Mutating a minibinder against an AlkB family dioxygenase

The target is an alpha-ketoglutarate-dependent dioxygenase of the AlkB family, from Alteromonas.

Target sequence: MQSSFFDLQSNQLEPMILPMQDATVAYVPGWIASRRADDYYHHLTQSLSWSQDTIKLYGKEHLIPRLQAWYGDPQSTYRYSGMTLAPLPWEPVLDELKVLCSEYCENGFNAVLANWYQHGQHSMGMHSDDEPELGIKPIIASLSFGADRVFIFKHKKTKQQVKVTLTHGSLLIMSGETQRYWQHGINKTAKPIGGRLNLTFRRVSHDHTATNYR

Starting binder sequence: MTALEIIEAKFSKYVDDYIAYMALMFYPDATKGFDDRAFLADMEAQAAELLSLLKEYGDKGLLTPEQVKFYTDGTYEILDQVEFAVQGADEDNQ

Co-folded model of the target and the binder:
Amino acid sequence: MQSSFFDLQSNQLEPMILPMQDATVAYVPGWIASRRADDYYHHLTQSLSWSQDTIKLYGKEHLIPRLQAWYGDPQSTYRYSGMTLAPLPWEPVLDELKVLCSEYCENGFNAVLANWYQHGQHSMGMHSDDEPELGIKPIIASLSFGADRVFIFKHKKTKQQVKVTLTHGSLLIMSGETQRYWQHGINKTAKPIGGRLNLTFRRVSHDHTATNYR
Amino acid sequence: MTALEIIEAKFSKYVDDYIAYMALMFYPDATKGFDDRAFLADMEAQAAELLSLLKEYGDKGLLTPEQVKFYTDGTYEILDQVEFAVQGADEDNQ
Repeated sequence: MQSSFFDLQSNQLEPMILPMQDATVAYVPGWIASRRADDYYHHLTQSLSWSQDTIKLYGKEHLIPRLQAWYGDPQSTYRYSGMTLAPLPWEPVLDELKVLCSEYCENGFNAVLANWYQHGQHSMGMHSDDEPELGIKPIIASLSFGADRVFIFKHKKTKQQVKVTLTHGSLLIMSGETQRYWQHGINKTAKPIGGRLNLTFRRVSHDHTATNYR
Repeated sequence: MTALEIIEAKFSKYVDDYIAYMALMFYPDATKGFDDRAFLADMEAQAAELLSLLKEYGDKGLLTPEQVKFYTDGTYEILDQVEFAVQGADEDNQ
């Protein structure tokens, strides 16, 4: 009667377990109904504090090919590219989604990285979500809104690829050993596609305030 | 030039070329008709030269094992990202 993870709406949502050795990845298309997902997309793309960040690659500056916004609990600082960044306070709609994802995953998420791919040329290079602040075997909940984009997993050792199209209102849950053994990314495309919003919820453990005793 | 200076110069160009490739999305006119496969071939040639020199200089003791590892890992990391991006361009053409 209940779904395989949670009975989010007391209905028949069944997660699809991806065929990935050394990983635990579940995909739930239509986790948020399409009309509500439209409302989330339009609201969040207009309300979040978007910026296009620069990172350094071997000492050379490089614009990331997307817009980002960082939100989370007040004590949830995040180290990115050697910088300590304080997240913005929860926006009410993001907080609602955090609660829904936390209940579904049975995991207390305290931060979200929002990524806005405004067009097909916006992309994300192959990487793992393996920052020390995320701990060992992090649980990552990834909500997608807007245009479909192909999400590509690549195994670090075997080089096997697994592709999943992340659709409007879908939830992808990465857990277990996924970040240890796999990378993931979204390629650019010249096809005329619309924008995509992704919300990647995570649990950041930070020792920043715990170490201030000395 | 020392062995390290030769590696640094070639690796710096390799990184510059990669960054310029990734920046094409900010210049739509420049992406029109760009030959991604030719770019990959050029980066493969640069990577092959870097790896050959890194092996030679490491075997001769002209670079520390840490230096050899740093530039070898960086060479492969960048090549992997170029291959990934070119895969996307190839799929657009199918």

Every structure and binding effect described here is a computed prediction, not a measurement.

1. Is mutating binder Lys32 to Glu a gain, a loss or neutral for predicted binding? Result: Neutral, so the starting design remains the running best. Position 32 lies in a loop, where neither side chain keeps in contact with the target. That is probably why the charge can be reversed with so little effect.

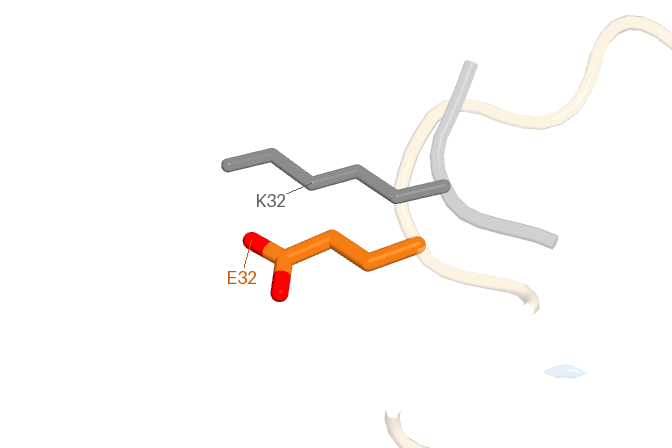
Binder Lys32 to Glu, with the old side chain gray and the new one orange; target residues, blue in these close-ups, are too distant to appear here. Throughout, dashed lines are the polar contacts of just the one model drawn; some don't hold up in repeat predictions, and the text doesn't count them.

2. Is the Gln81 to Met variant a weaker or stronger partner for the target? Result: Stronger, by prediction, and it becomes the running best. In helix 3, Gln81 lies against target Met126 and hydrogen-bonds to its backbone. Methionine gives that up and only grazes target Leu57, while binder Ile78 gains contact with Leu57 and binder Glu77 settles against target Tyr58. A nonpolar side chain may help seat the helix on this hydrophobic patch.

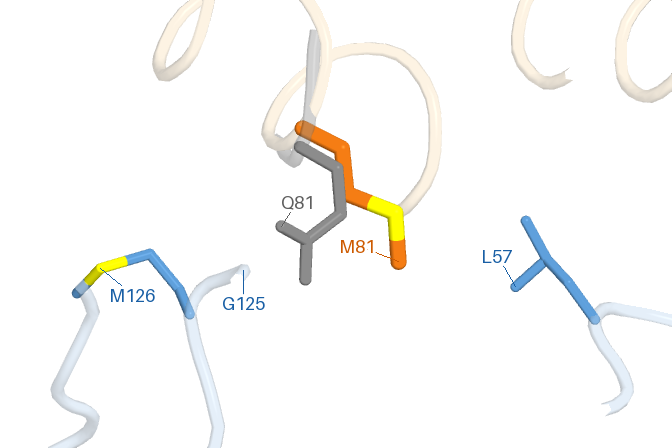
Binder Gln81 to Met, with target Leu57, Gly125 and Met126.

3. If we mutate Phe84 to Glu, should we expect the binder to improve? Result: No, expect a steep decline, so Phe84 stays. From helix 3, its ring rests against target Met126, Ile152, Gly185, Ile186 and Asn187, with a backbone hydrogen bond to Asn187. The glutamate variant cannot be placed reliably on the target. A likely reason is that a carboxylate is costly to bury on a largely nonpolar surface and cannot replace the ring's broad face.

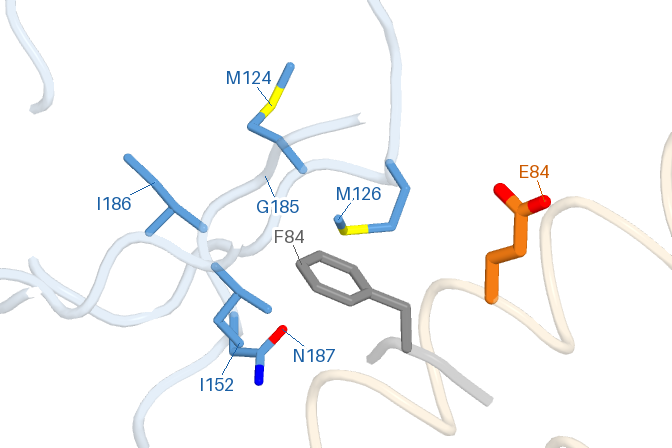
Binder Phe84 to Glu, with target Met126, Ile152, Gly185, Ile186 and Asn187.

4. Does mutating Asp92 to Asn damage binding to the target? Result: It does; predicted binding suffers badly, and Asp92 is retained. Near the end of helix 3, aspartate contacts target Thr189 and Ala190, hydrogen-bonding to the threonine and to the alanine's backbone. Asparagine still touches Thr189 but bonds to the backbone of target Lys188 instead. Although similar in size, it replaces an accepting oxygen with a donor and removes the charge, which seems to suit this target loop poorly.

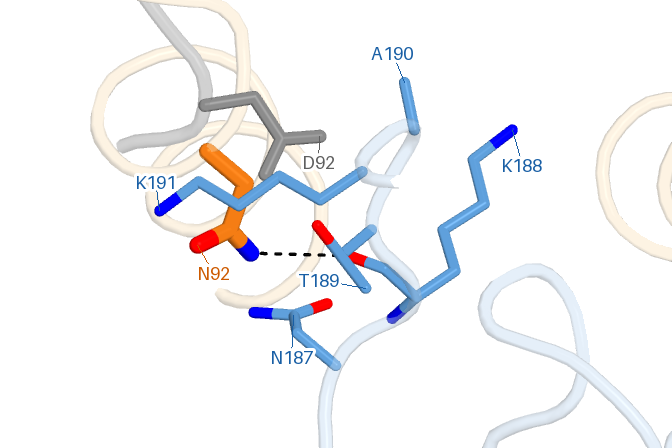
Binder Asp92 to Asn, with target Lys188, Thr189 and Ala190.

5. What does Phe26 to Asn do to the binder's affinity? Result: It raises predicted affinity, and the mutation joins the running best. At the end of helix 1, phenylalanine leans on target Leu63 and Pro65, whereas asparagine hydrogen-bonds to target Gln52 and His122. Binder Pro28 also comes against target His119, and binder Met81 against target Leu57. A small amide apparently makes better use of the polar neighbours here than the ring does of the nonpolar ones.

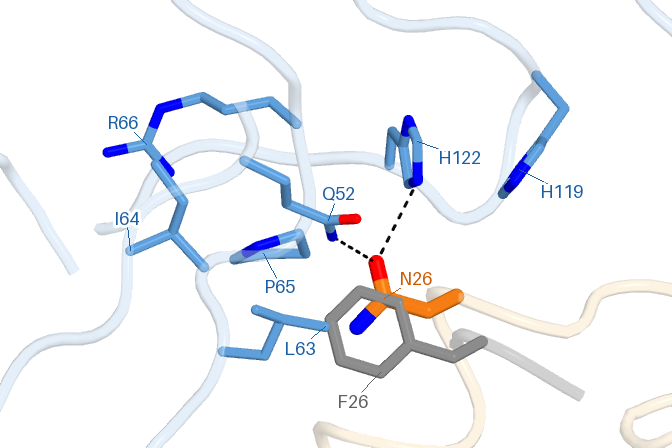
Binder Phe26 to Asn, with target Gln52, Leu63, Pro65, His119 and His122.

6. Does the Asn26 to Arg variant lose affinity for the target? Result: Yes, much of the predicted affinity is lost, so Asn26 stays. Asparagine bonds to target Gln52 and His122, but arginine yields no dependable model of the complex for comparison. It may be too long for the site, or its charge may be unwelcome. Polarity alone does not seem to be enough.

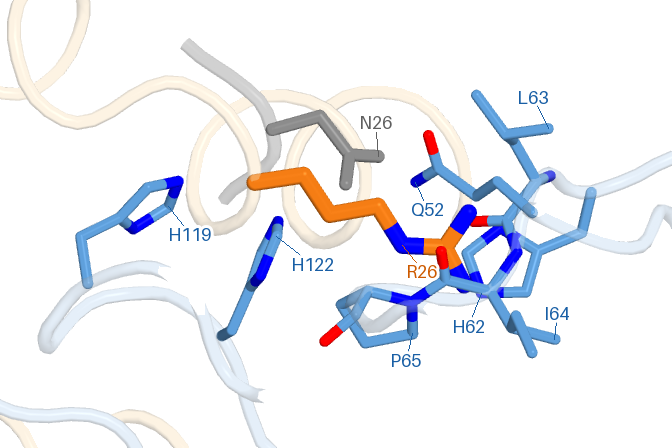
Binder Asn26 to Arg, laid onto the earlier design's pose, with target Gln52, His119 and His122.

7. Would you label the Asp16 to Tyr variant a gain, a loss or neutral for binding? Result: A predicted loss, leaving the running best unchanged. Asp16, in helix 1, forms a salt bridge with target Lys60. Tyrosine still lies against the lysine but has no negative charge to pair with it. Losing the bridge probably outweighs a new contact between binder Ile19 and target Leu57.

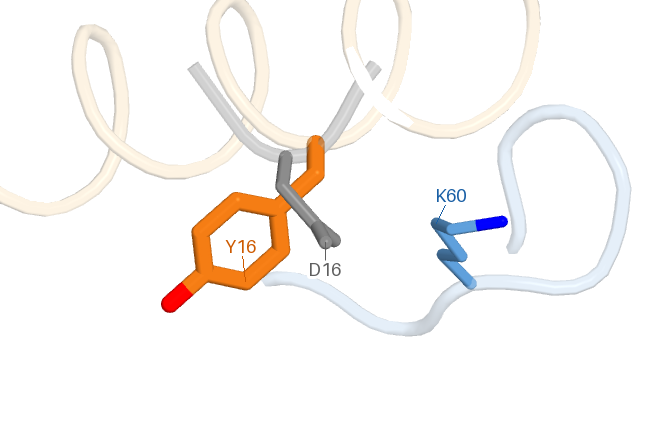
Binder Asp16 to Tyr, with target Lys60.

8. Does Gly88 to Gln make the binder a weaker or stronger partner? Result: Far weaker, as modelled, so glycine is kept. This helix 3 position just brushes target Asn187 and Lys188. Glutamine makes fuller contact with target Asn187 and Thr189, but binder Met81 loses its hold on target Leu57, and binder Phe84 on target Gly185. The added bulk may prop the helix away from its other contacts.

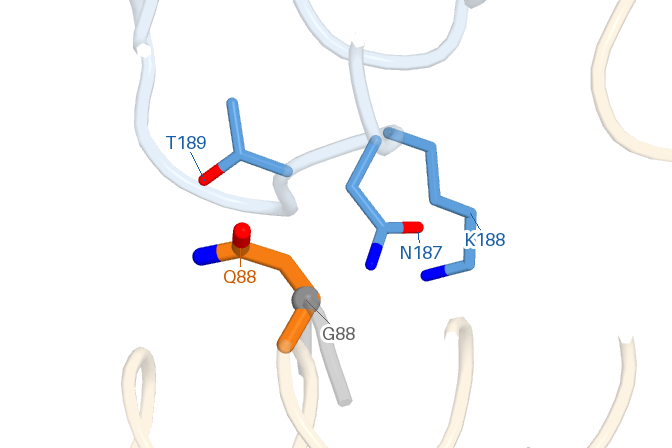
Binder Gly88 to Gln, with target Asn187, Lys188 and Thr189.

9. Should we expect the binder to improve with Ala30 to Gly? Result: Yes, improvement is expected, and this variant becomes the running best. Alanine, in the loop after helix 1, has no lasting contact with the target, and glycine only skims target Gln121. Nearby, binder Thr31 gains contact with target Lys188, and binder Asn26 trades its bond to target His122 for a backbone hydrogen bond with target His119. Glycine's greater backbone freedom may let the loop fit more closely.

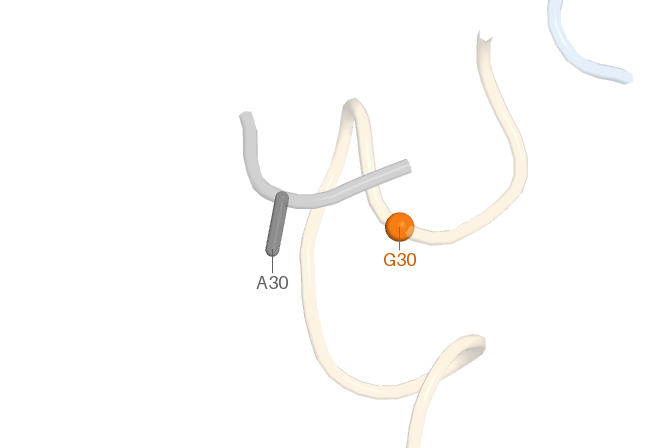
Binder Ala30 to Gly, with no target residue near enough to draw.

10. Is binding damaged by mutating Gly30 to Ile? Result: It is; computed binding falls sharply, and Gly30 stays. Isoleucine loses even the light touch on target Gln121. Binder Asn26 returns from target His119 to His122, and binder Thr31 loses a hydrogen bond to Gln121. A bulky, beta-branched residue restricts the backbone, so it plausibly prevents the loop shape that glycine allows.

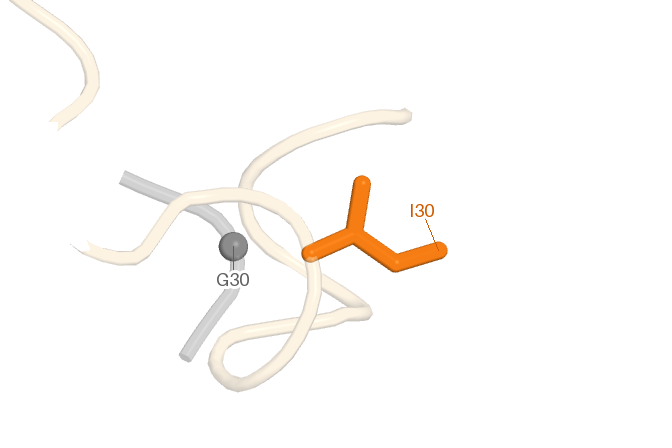
Binder Gly30 to Ile, with the old binder laid onto the new pose and no target residue near enough to draw.

11. How does Met22 to Leu affect the binder's affinity? Result: Predicted affinity holds about steady, and the running best keeps Met22. Either side chain reaches from helix 1 to rest on target His62. Both are nonpolar and similar in size, which appears sufficient for this contact.

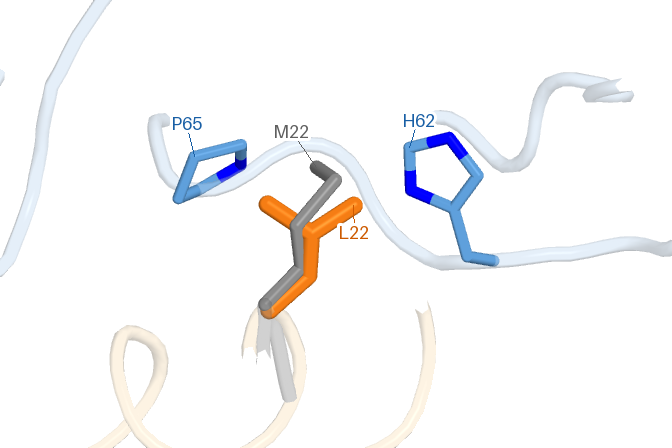
Binder Met22 to Leu, with target His62 and Pro65.

12. Does the Val15 to Asp variant lose affinity? Result: Yes, a large loss is predicted, so Val15 stays. In helix 1, valine nestles among target Leu57, Tyr58 and Lys60. Aspartate keeps only the lysine contact, without forming a salt bridge. Along the helix, binder Tyr18 parts from target Leu57, and binder Met22 from target His62. The position seems to need a hydrophobic group despite the positive charge nearby.

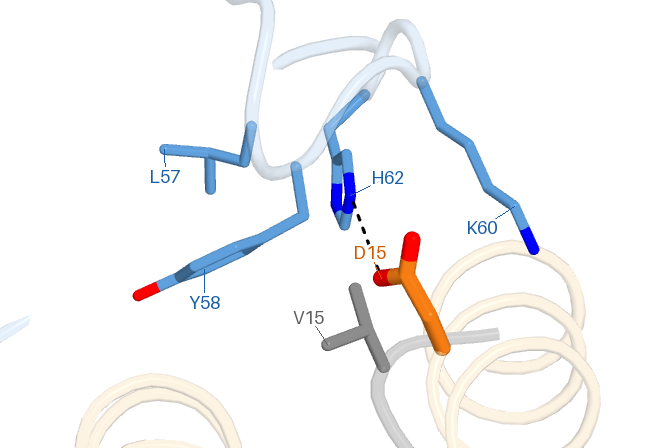
Binder Val15 to Asp, with target Leu57, Tyr58, Lys60 and His62.

13. Does the Met25 to Gln variant count as a gain, a loss or neutral? Result: Neutral for predicted binding, and it is not carried forward. Methionine, in helix 1, contacts target Gln121 and Lys188. Glutamine keeps both, touches target Pro65 and hydrogen-bonds to target Ser123, while binder Thr31 loses contact with Lys188. That loss, or the cost of stripping water from an amide, may cancel the additions.

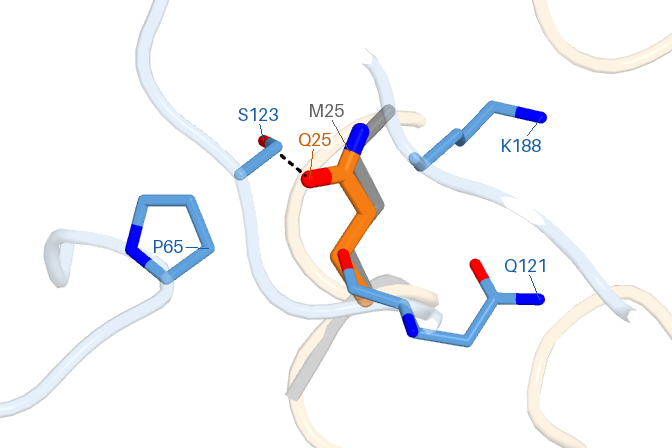
Binder Met25 to Gln, with target Pro65, Gln121, Ser123 and Lys188.

14. Is the Ala85 to Gln variant a weaker or stronger partner? Result: Neither, by prediction, so Ala85 remains. From helix 3, alanine makes only glancing contact with target Asn187 and Lys188. Glutamine lies against both and hydrogen-bonds to target Ser123 and the Lys188 backbone. The contacts do not explain why this brings no benefit.

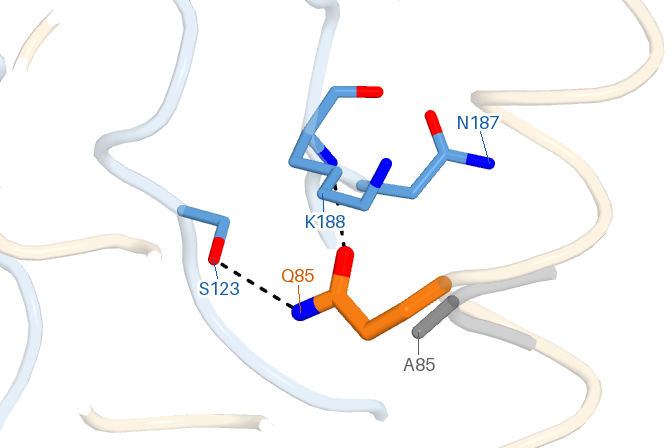
Binder Ala85 to Gln, with target Ser123, Asn187 and Lys188.

15. If we introduce Phe84 to His, should the binder improve? Result: No, expect a decline; the running best keeps Phe84. Phenylalanine here spans target Gly125, Met126, Ile152 and Gly185 through Asn187. Histidine retains only Met126, and the backbone hydrogen bond to Asn187 disappears. Taken with the glutamate variant, this suggests that the site favors a large hydrophobic side chain, for which a smaller, polar ring is a poor substitute.

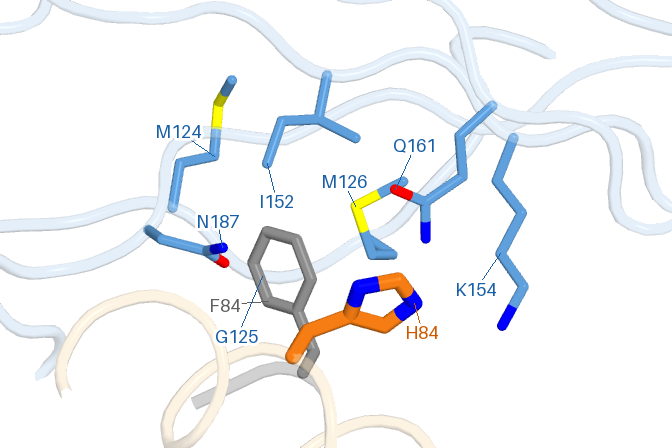
Binder Phe84 to His, with target Gly125, Met126, Ile152 and Asn187.

16. Does mutating Met25 to Leu damage binding? Result: It doesn't; modelled binding is about the same, and Met25 stays in the running best. Leucine preserves the contacts with target Gln121 and Lys188, although binder Thr31 no longer lies against them and binder Met22 shifts from target His62 to Pro65. With methionine, glutamine and leucine faring alike, position 25 appears tolerant of medium-sized, uncharged side chains.

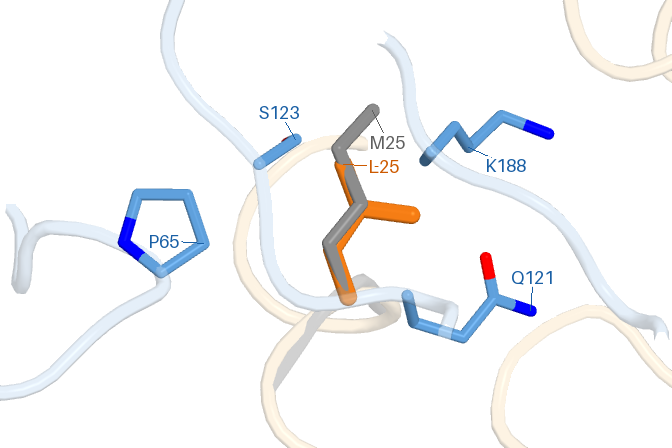
Binder Met25 to Leu, with target Pro65, Gln121, Ser123 and Lys188.

17. What does Ile78 to Lys do to the binder's affinity? Result: It greatly lowers predicted affinity, so Ile78 is retained. In helix 3, isoleucine sits against target Tyr58, whereas lysine finds no consistent partner. The binder shifts on the target: its Val15 and Tyr18 leave target Leu57, and its Ile19 leaves target His62. A charge here probably disrupts the hydrophobic cluster that holds helices 1 and 3 against the target.

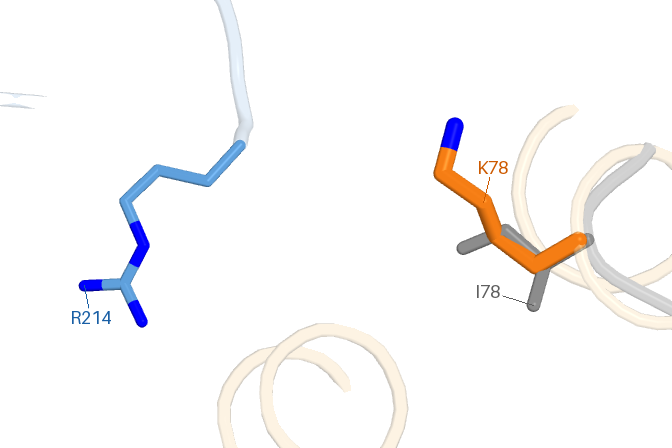
Binder Ile78 to Lys, with the old binder laid onto the new pose and target Arg214 drawn.

The overall best design combines Gln81 to Met, Phe26 to Asn and Ala30 to Gly. It is predicted to be a far better binder than the starting design, and its interface is modelled with confidence.

Final binder sequence: MTALEIIEAKFSKYVDDYIAYMALMNYPDGTKGFDDRAFLADMEAQAAELLSLLKEYGDKGLLTPEQVKFYTDGTYEILDMVEFAVQGADEDNQ

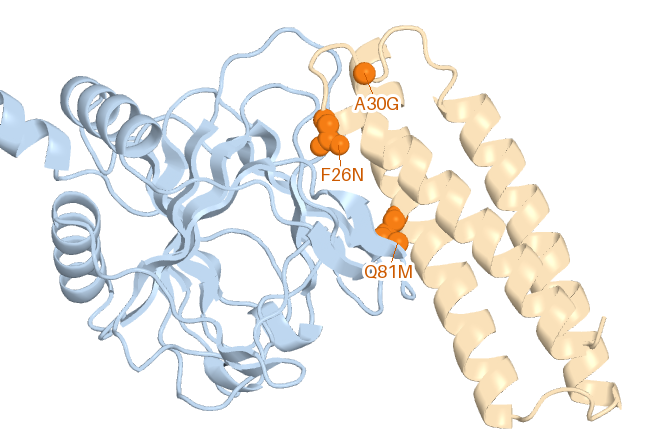
The whole final complex, with the target pale blue, the binder pale orange and the side chains that differ from the start as orange spheres.

The predictions favor a binder that covers two hydrophobic areas of this target. Target Leu57 and Tyr58 take nonpolar side chains at binder positions 15, 78 and 81, accompanied by binder Phe11, Tyr18 and Phe70, which are untested. The surface around target Met126, Ile152 and Ile186 takes binder Phe84, where a large hydrophobic ring fares best among the residues tried.

Around these areas, the predictions favor closely matched polar groups: binder Asp16 for target Lys60, binder Asp92 for target Thr189 and the Ala190 backbone, and binder Asn26 for target Gln52 and His119. They also favor glycine at binder positions 30 and 88, probably for loop freedom and close approach respectively. Binder positions 22, 25, 32 and 85 accept the mutations tried without benefiting, even where hydrogen bonds are added.

In the binder, the predictions argue against charge at 15, 78 or 84, a polar ring at 84, arginine at 26, bulk at 30 or 88, and loss of the carboxylate at 16 or 92.